# Designing a minibinder against a MafI family immunity protein

The target is a MafI family immunity protein from Sphingomonas.

Target sequence: MNDIAHRVRTLGLGFTDRIESWRLGFALEYIDFNELPLAFETLYTYIDEYSEKISSTEFRELNELSQLLNTPLNSVTRGGLTDLISDQD

Starting binder sequence: GLSEEDRQYVDRLYRIVEYKARKAGPKGPEPLLLLADILSRRAERVQSGNPALARALRSVARRAVEAALAQ

Predicted complex (target, then binder):
């Protein structure tokens, strides 16, 4: 079942207004190599580093995918992502 | 030694490094350096249970850095 892969791709594509497309492309192409944990880890690193904000829904998805892929967010990354949470609008 | 599954995984990672080196082009070394960092962290996680895999992952990470610097 590629449900997790679909969720990672959907999450990444939701950032096209906040992260440059070529970075998102480099992250998501790992899915095509059957390297889903690499795709997710690359994606969340770009989100932490380049996105101005995330929604609480996006943060929840990051945490759920982290658990499903056994790719834990370290405490520094989780703290940085938490600081980005903004549910404006 | 590496299991058959681990050897196939490491080989796939080398192919990914070479693919990204070709594709990175004018975007510079960023995706390769990030991949190297990720693989180094994975090597740390598996060191105690699978030191042969940890060594192989560090070799792939070194190759990714070398490819980034060759840009």
């Amino acid at each position: 079942m590629n449900d997790i892969a679909h969720r990672v791709r959907t999450l990444g594509l939701g950032f096209t207004d906040r992260i440059e497309s070529w970075r998102l492309g480099f992250a998501l192409e790992y899915i095509d190599f059957n390297e889903l944990p690499l795709a997710f880890e690359t994606l969340y690193t770009y989100i932490d580093e380049y996105s101005e904000k995330i929604s609480s829904t996006e943060f929840r998805e990051l945490n759920e995918l982290s658990q499903l892929l056994n790719t834990p967010l370290n405490s520094v990354t989780r703290g940085g992502l938490t600081d980005l949470i903004s549910d404006q609008d | 030694g590496l299991s058959e599954e681990d050897r196939q995984y490491v080989d796939r990672l080398y192919r990914i490094v070479e693919y990204k080196a070709r594709k990175a082009g004018p975007k510079g070394p960023e995706p390769l350096l990030l991949l190297a960092d990720i693989l180094s962290r994975r090597a740390e996680r598996v060191q105690s249970g699978n030191p042969a895999l940890a060594r192989a992952l560090r070799s792939v990470a070194r190759r990714a850095v070398e490819a980034a610097l060759a840009q």

Every structure and binding outcome here comes from prediction, not measurement.

## The aromatic patch around target W22, F26 and Y30

Which is predicted to bind more strongly, the starting binder or its K23->N/E30->M variant?

The starting binder is, so it remains the working design. Binder E30, on helix 2, lies against target W22, forms a salt bridge with target R23 and hydrogen-bonds to target Y46. Uncharged methionine keeps none of these contacts, and binder L34 also leaves target T45. Position 23, on binder helix 1, has no consistent partner before or after, so losing glutamate is the likelier cause.

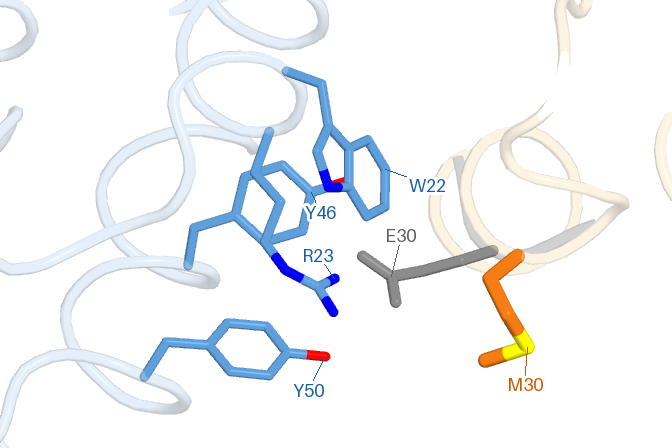
E30->M near target W22, R23, Y46 and Y50, with the old side chain gray, the new one orange and target residues blue. In every panel, a dashed line is a polar contact in that particular model; the text counts only contacts that most of the models share.

Is it true that K27->V/L39->Y would impair recognition of the target?

Yes, predicted recognition is severely impaired, and the pair is dropped. Binder K27, on helix 1, rests against target W22, while binder L39, on helix 2, only grazes target L38. Valine may be too short to reach the tryptophan, or tyrosine too bulky for its space. The variant cannot be placed reliably on the target, so neither explanation can be checked.

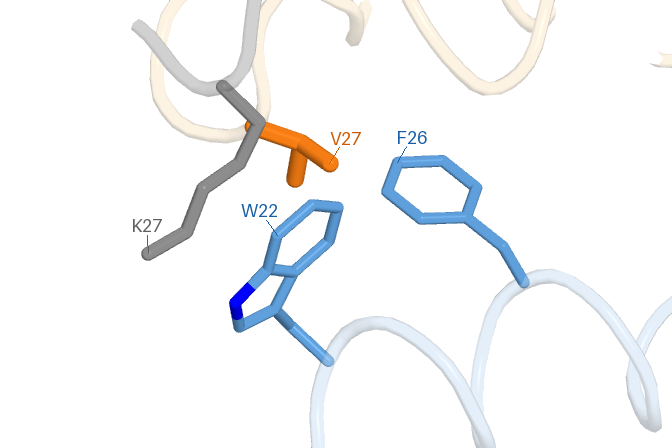
K27->V, overlaid on the working design's pose, beside target W22 and F26.

Is K20->W/K23->M a good or a bad idea for binding?

Neither, really: modelled binding holds steady, and the working design stays. On helix 1, binder K20 pairs with target E29, hydrogen-bonds to the backbone of target F26 and leans on target Y30. Tryptophan instead packs against both aromatic residues and hydrogen-bonds to the tyrosine. Binder Y19 picks up target E29, binder I16 and L35 lose target Y30, and binder M23 finds no lasting partner. The gains and losses seem to cancel.

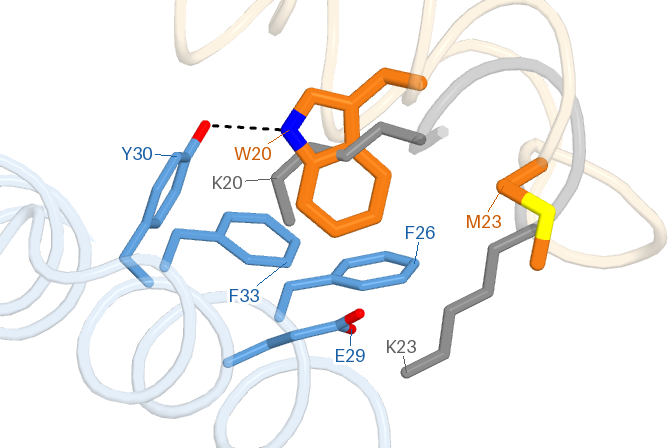
K20->W/K23->M with target F26, E29, Y30 and F33.

What does Y9->F/K20->E/I38->T/L39->R do to the strength of the complex?

It greatly weakens the predicted complex and is not kept. In the working design, binder Y9 touches target E35, binder K20 pairs with target E29, and binder I38 sits against target E41 and T42. Glutamate at binder position 20 would face a like charge, while threonine and arginine make helix 2 more polar near target L38. With no dependable pose, the blame cannot be divided.

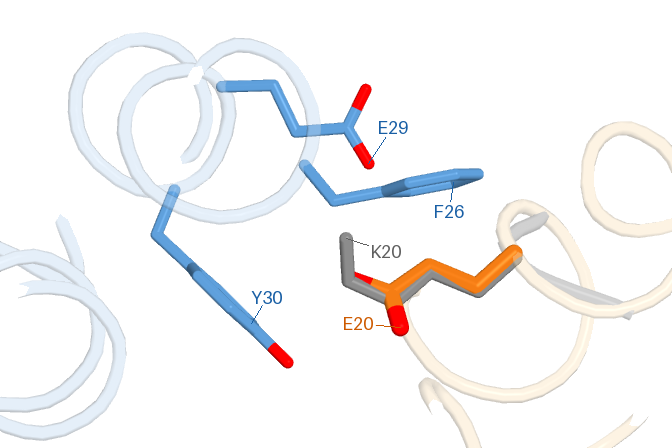
K20->E, superimposed on the working design's pose, near target F26, E29 and Y30.

## The loop at target E35 and the central hydrophobic surface

Is binding preserved in the Y9->R variant?

It is predicted to be preserved and improved, and this variant becomes the working design. On helix 1, binder Y9 only rested against E35, an acidic residue in a target loop. Arginine forms a salt bridge with it. Since this substitution stands alone, it earns the credit, probably by supplying a complementary charge at the end of a long side chain.

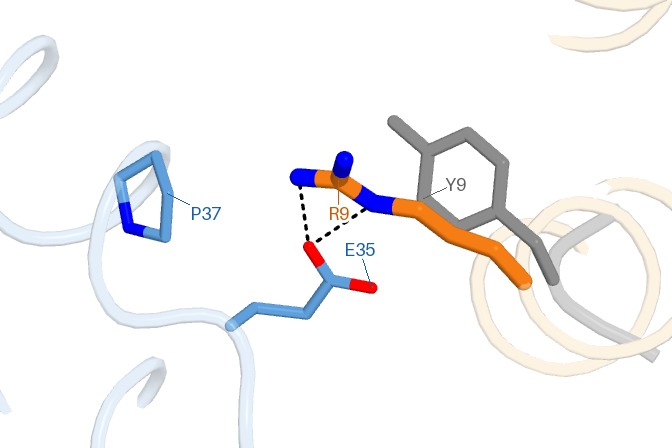
Y9->R beside target E35 and P37.

Does R9->I/I16->Y/P31->V/L34->I enhance binding?

No, computed binding falls sharply, and the round is discarded. Isoleucine cannot keep the new salt bridge to target E35. The other substitutions reshape packing residues: binder I16 against target Y30 and F33, binder P31 against target F26, and binder L34 against target T45 and Y46. Lost charge and poorer fit could both contribute, but the variant has no trustworthy pose to inspect.

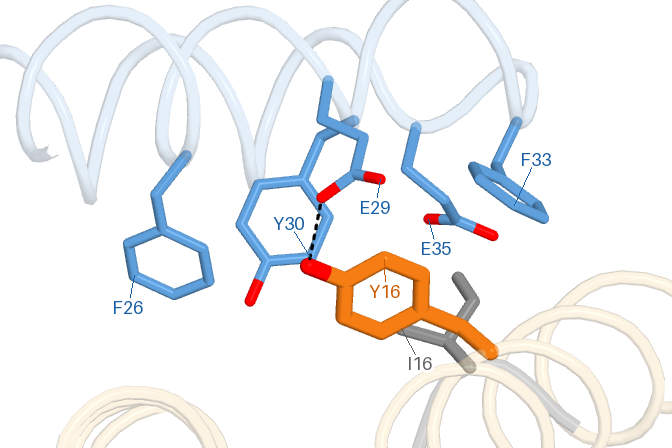
I16->Y among target F26, E29, Y30, F33 and E35.

Which should bind more strongly, K20->N/P31->K/L35->T/R45->I or the working design?

The working design is predicted to, by a wide margin, and it stays. The variant removes the charges with which binder K20 and R45 engage target E29 and E41, respectively. It also puts polar groups where binder P31 meets target F26 and binder L35 meets target Y30 and L38. Burying such groups without partners is usually costly, a plausible reason why no convincing complex emerges.

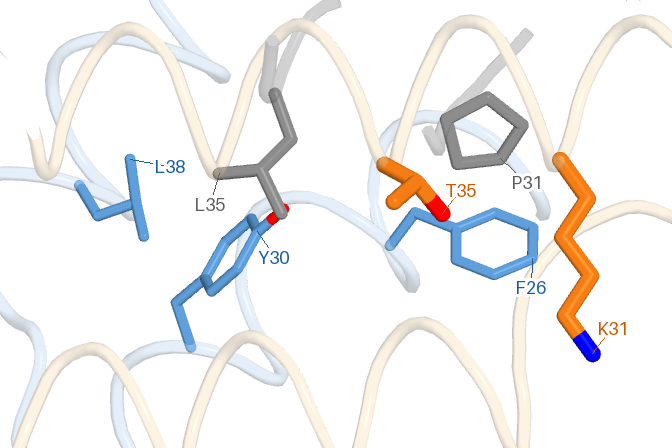
P31->K/L35->T, laid onto the working design's pose, with target F26, Y30 and L38.

Would E30->K/L34->V/L35->R/R41->Y impair recognition of the target?

Yes, modelled recognition suffers heavily, and none of these helix 2 substitutions is kept. Lysine at binder position 30 would face the positive target R23, and tyrosine cannot replace the salt bridge from binder R41 to target E41. Valine shortens the reach toward target T45 and Y46, and arginine brings charge to target Y30 and L38. Any of these could matter, and the variant's placement is too uncertain to say which.

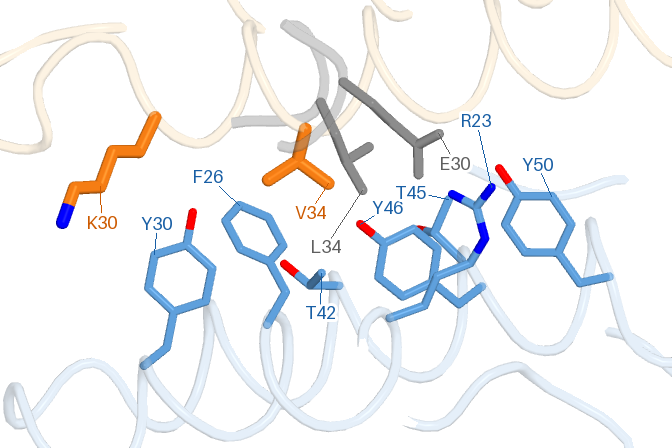
E30->K/L34->V near target R23, T42, T45, Y46 and Y50.

Is R9->K a good or a bad move for binding?

Neither: predicted binding is about the same, so arginine remains. Lysine only brushes target E35 instead of forming a salt bridge, and binder R42 loses its hydrogen bond to the backbone of target P37. The contacts alone do not explain the tie. Perhaps a positive charge near the acidic loop is enough without close pairing.

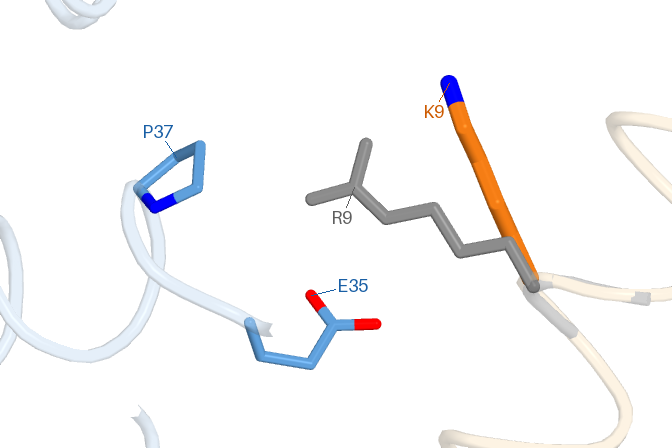
R9->K next to target E35 and P37.

How does L13->E/I16->L/K27->Q/R45->K affect the strength of the complex?

The computed complex is much weaker, and the working design is unchanged. Binder L13 lies at the fringe of target E35 and L38, so glutamate there may be repelled by the loop. The round also alters the branching of binder I16 against target Y30 and F33, replaces binder K27 beside target W22 and F26, and shortens binder R45 opposite target E41. No reliable pose is available to separate these effects.

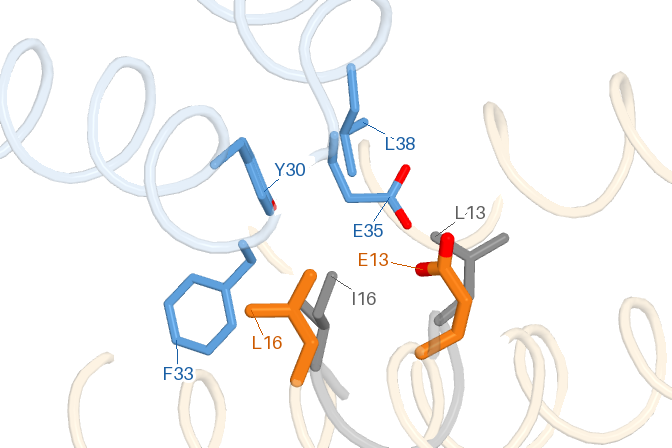
L13->E/I16->L with target Y30, F33, E35 and L38.

Does the I16->V variant preserve binding?

No, predicted binding is reduced, and isoleucine stays. Valine still touches target Y30 and F33, but with one carbon fewer. Elsewhere, binder K20 gains packing with target F26 and E29, and binder K23 pairs with that glutamate, while binder E30 loses target W22 and Y46. The smaller side chain may fill its space less well and let the binder settle differently.

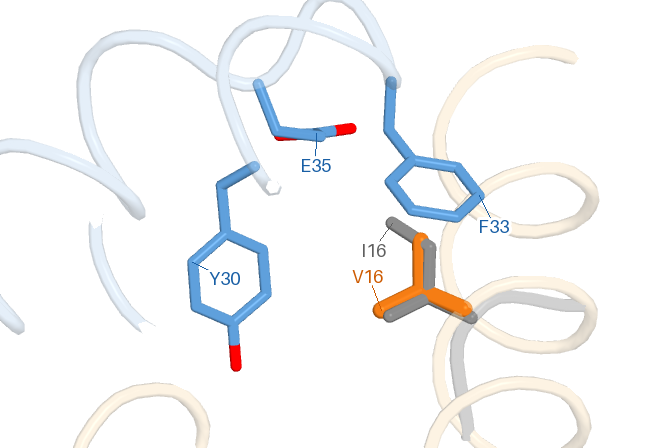
I16->V beside target Y30, F33 and E35.

## The helix around target L38 and E41, and the binder's periphery

Does Y19->F/I38->S enhance binding?

No, modelled binding is essentially unaltered, and the pair is not adopted. Phenylalanine keeps binder position 19 against target F33. Binder I38 packed against target L38, E41 and T42, whereas serine hardly reaches the first two. Binder K23 and E30 gain contacts, while binder L34, R42 and R45 lose some. Position 38 seems more tolerant than its packing suggests, at least in this combination.

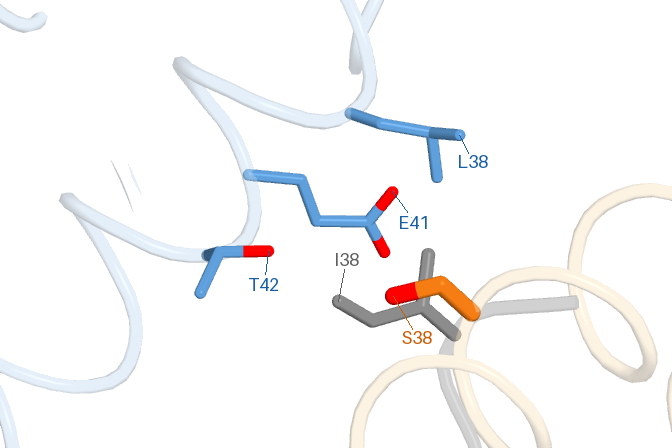
I38->S facing target L38, E41 and T42.

Which is expected to bind more strongly, P26->S or the working design?

Neither; they look equivalent in the prediction, and proline is retained. Binder position 26, late in helix 1, makes no persistent target contact as either residue, which probably explains the indifference.

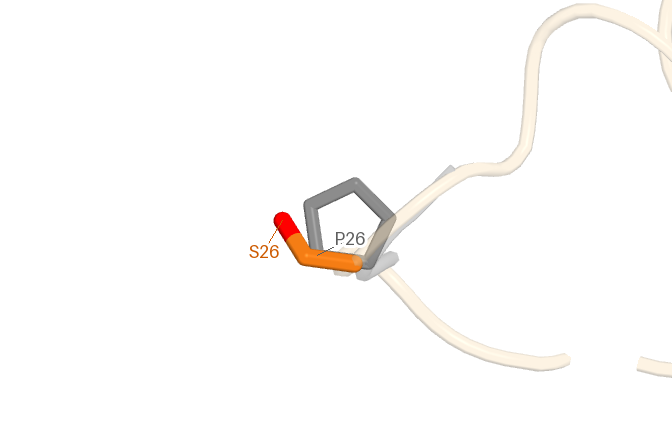
P26->S, with no target residue close enough to be drawn.

Is it true that P31->M/R42->F would impair recognition?

No, recognition is predicted to improve, and both substitutions enter the working design. Binder M31 keeps proline's contact with target F26 and extends to target Y46. Binder F42 gives up arginine's salt bridge to target E41 and hydrogen bond to the backbone of target P37, and packs against target P37, L38 and E41. Binder Y19 and R41 gain hydrogen bonds, although binder E30 loses its bond to target Y46. Added nonpolar contact may outweigh the losses, but neither substitution is tested alone.

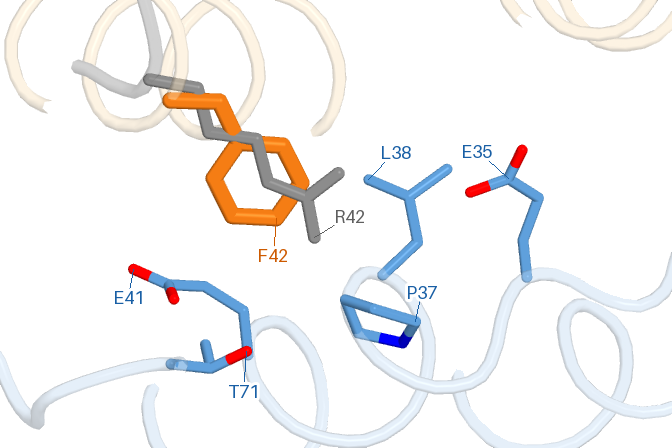
R42->F among target E35, P37, L38, E41 and T71.

## The surface spanning target F26 and Y46

Is K20->V/K27->R/M31->P/L33->R a good or a bad idea for binding?

A good one: predicted affinity rises, and this becomes the working design. Binder V20 sits against target F26 and Y30, a nonpolar setting that suits valine, while binder K23 takes over the salt bridge to target E29 and also touches target F26. Binder R27 keeps target W22 but loses F26, and the restored binder P31 meets both. Binder R33 has no regular target partner. Sharing packing and charge pairing between positions 20 and 23 may help, though no substitution is isolated. Methionine at 31 is evidently dispensable here.

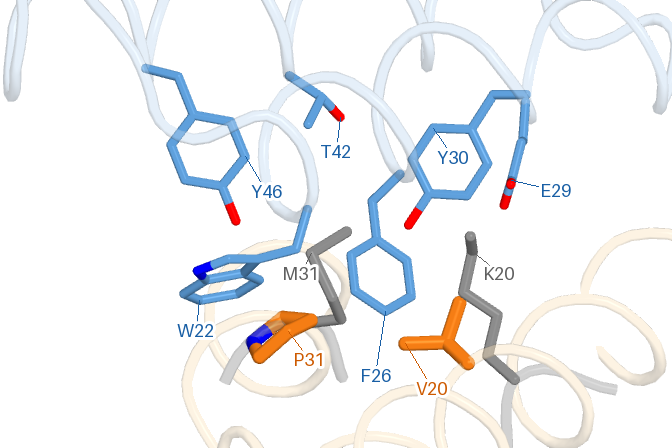
K20->V/M31->P near target W22, F26, E29, Y30 and Y46.

What does P31->T/L35->K do to the strength of the complex?

It weakens the modelled complex drastically and is rejected. Binder P31 nestles against target W22 and F26, and binder L35 against target L38. A hydroxyl group and a charge probably suit these surfaces poorly, although the variant yields no credible pose. Every round that makes position 35 polar or charged fares much worse, but always alongside other substitutions.

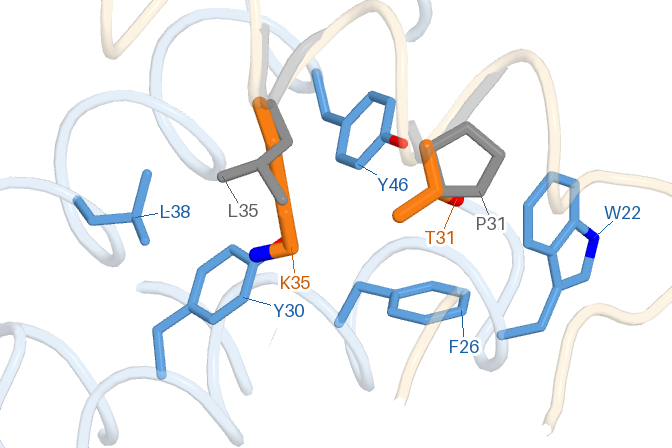
P31->T/L35->K, overlaid on the working design's pose, with target W22, F26, Y30, L38 and Y46.

Is binding preserved with L13->F/Y19->F/L34->K/R45->K?

Yes, predicted binding is essentially preserved, and the working design stays. Binder F13 adds target L38 to its contact with target E35, and binder F19 trades a hydrogen bond to target E29 for broader packing. Binder K34 leaves target T45 but keeps target Y46 and forms a salt bridge with target E49. Meanwhile, binder positions 23, 41 and 45 lose their salt bridges, which may offset the gains.

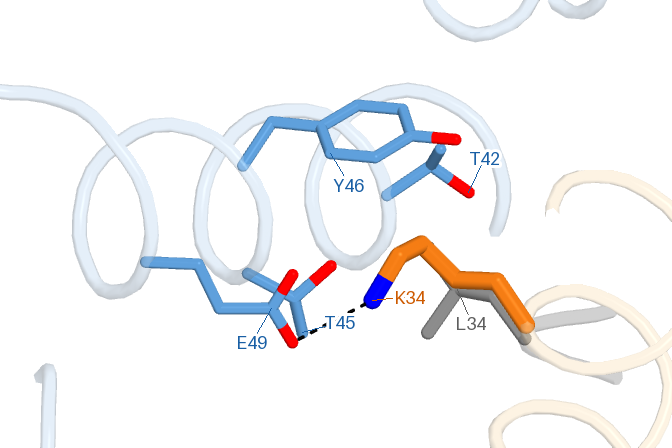
L34->K beside target T42, T45, Y46 and E49.

## The whole interface

The best design carries Y9->R/K20->V/K27->R/L33->R/R42->F. It is predicted to bind far better than the start, with a confidently modelled interface.

Its sequence: GLSEEDRQRVDRLYRIVEYVARKAGPRGPEPLRLLADILSRFAERVQSGNPALARALRSVARRAVEAALAQ

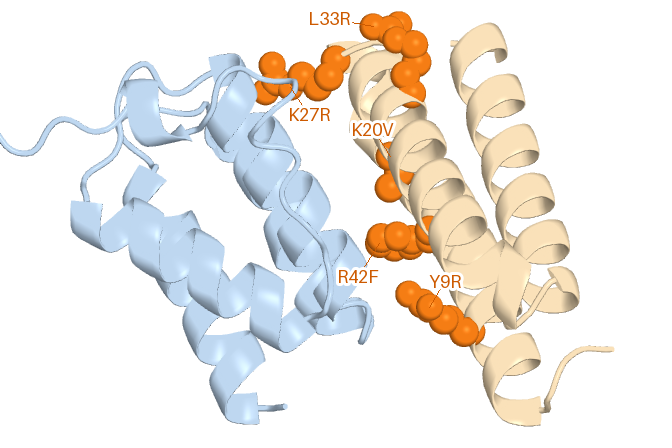
The final complex, with the target pale blue, the binder pale orange and side chains that differ from the start as orange spheres.

The predictions favor a nonpolar center on the binder: I16 against target Y30 and F33, V20 and P31 around target F26, and L35 and F42 against target L38. Size appears to matter at position 16, where even valine falls short. Support for V20 and F42 comes only from combined substitutions.

Around that center, they favor complementary charges: binder R9 and R12 at target E35, binder K23 at target E29, binder R41 and R45 at target E41, and binder E30 at target R23. Lysine serves about as well at position 9, serine is tolerated at 26, and positions 19, 34 and 38 accept some change in combination.

The predictions argue against removing binder E30, placing acids at binder positions 13 or 20, shortening the long basic residue at 27, or putting polar or charged side chains at 31 and 35. Each of these cautions is inferred from rounds in which more than one residue changes.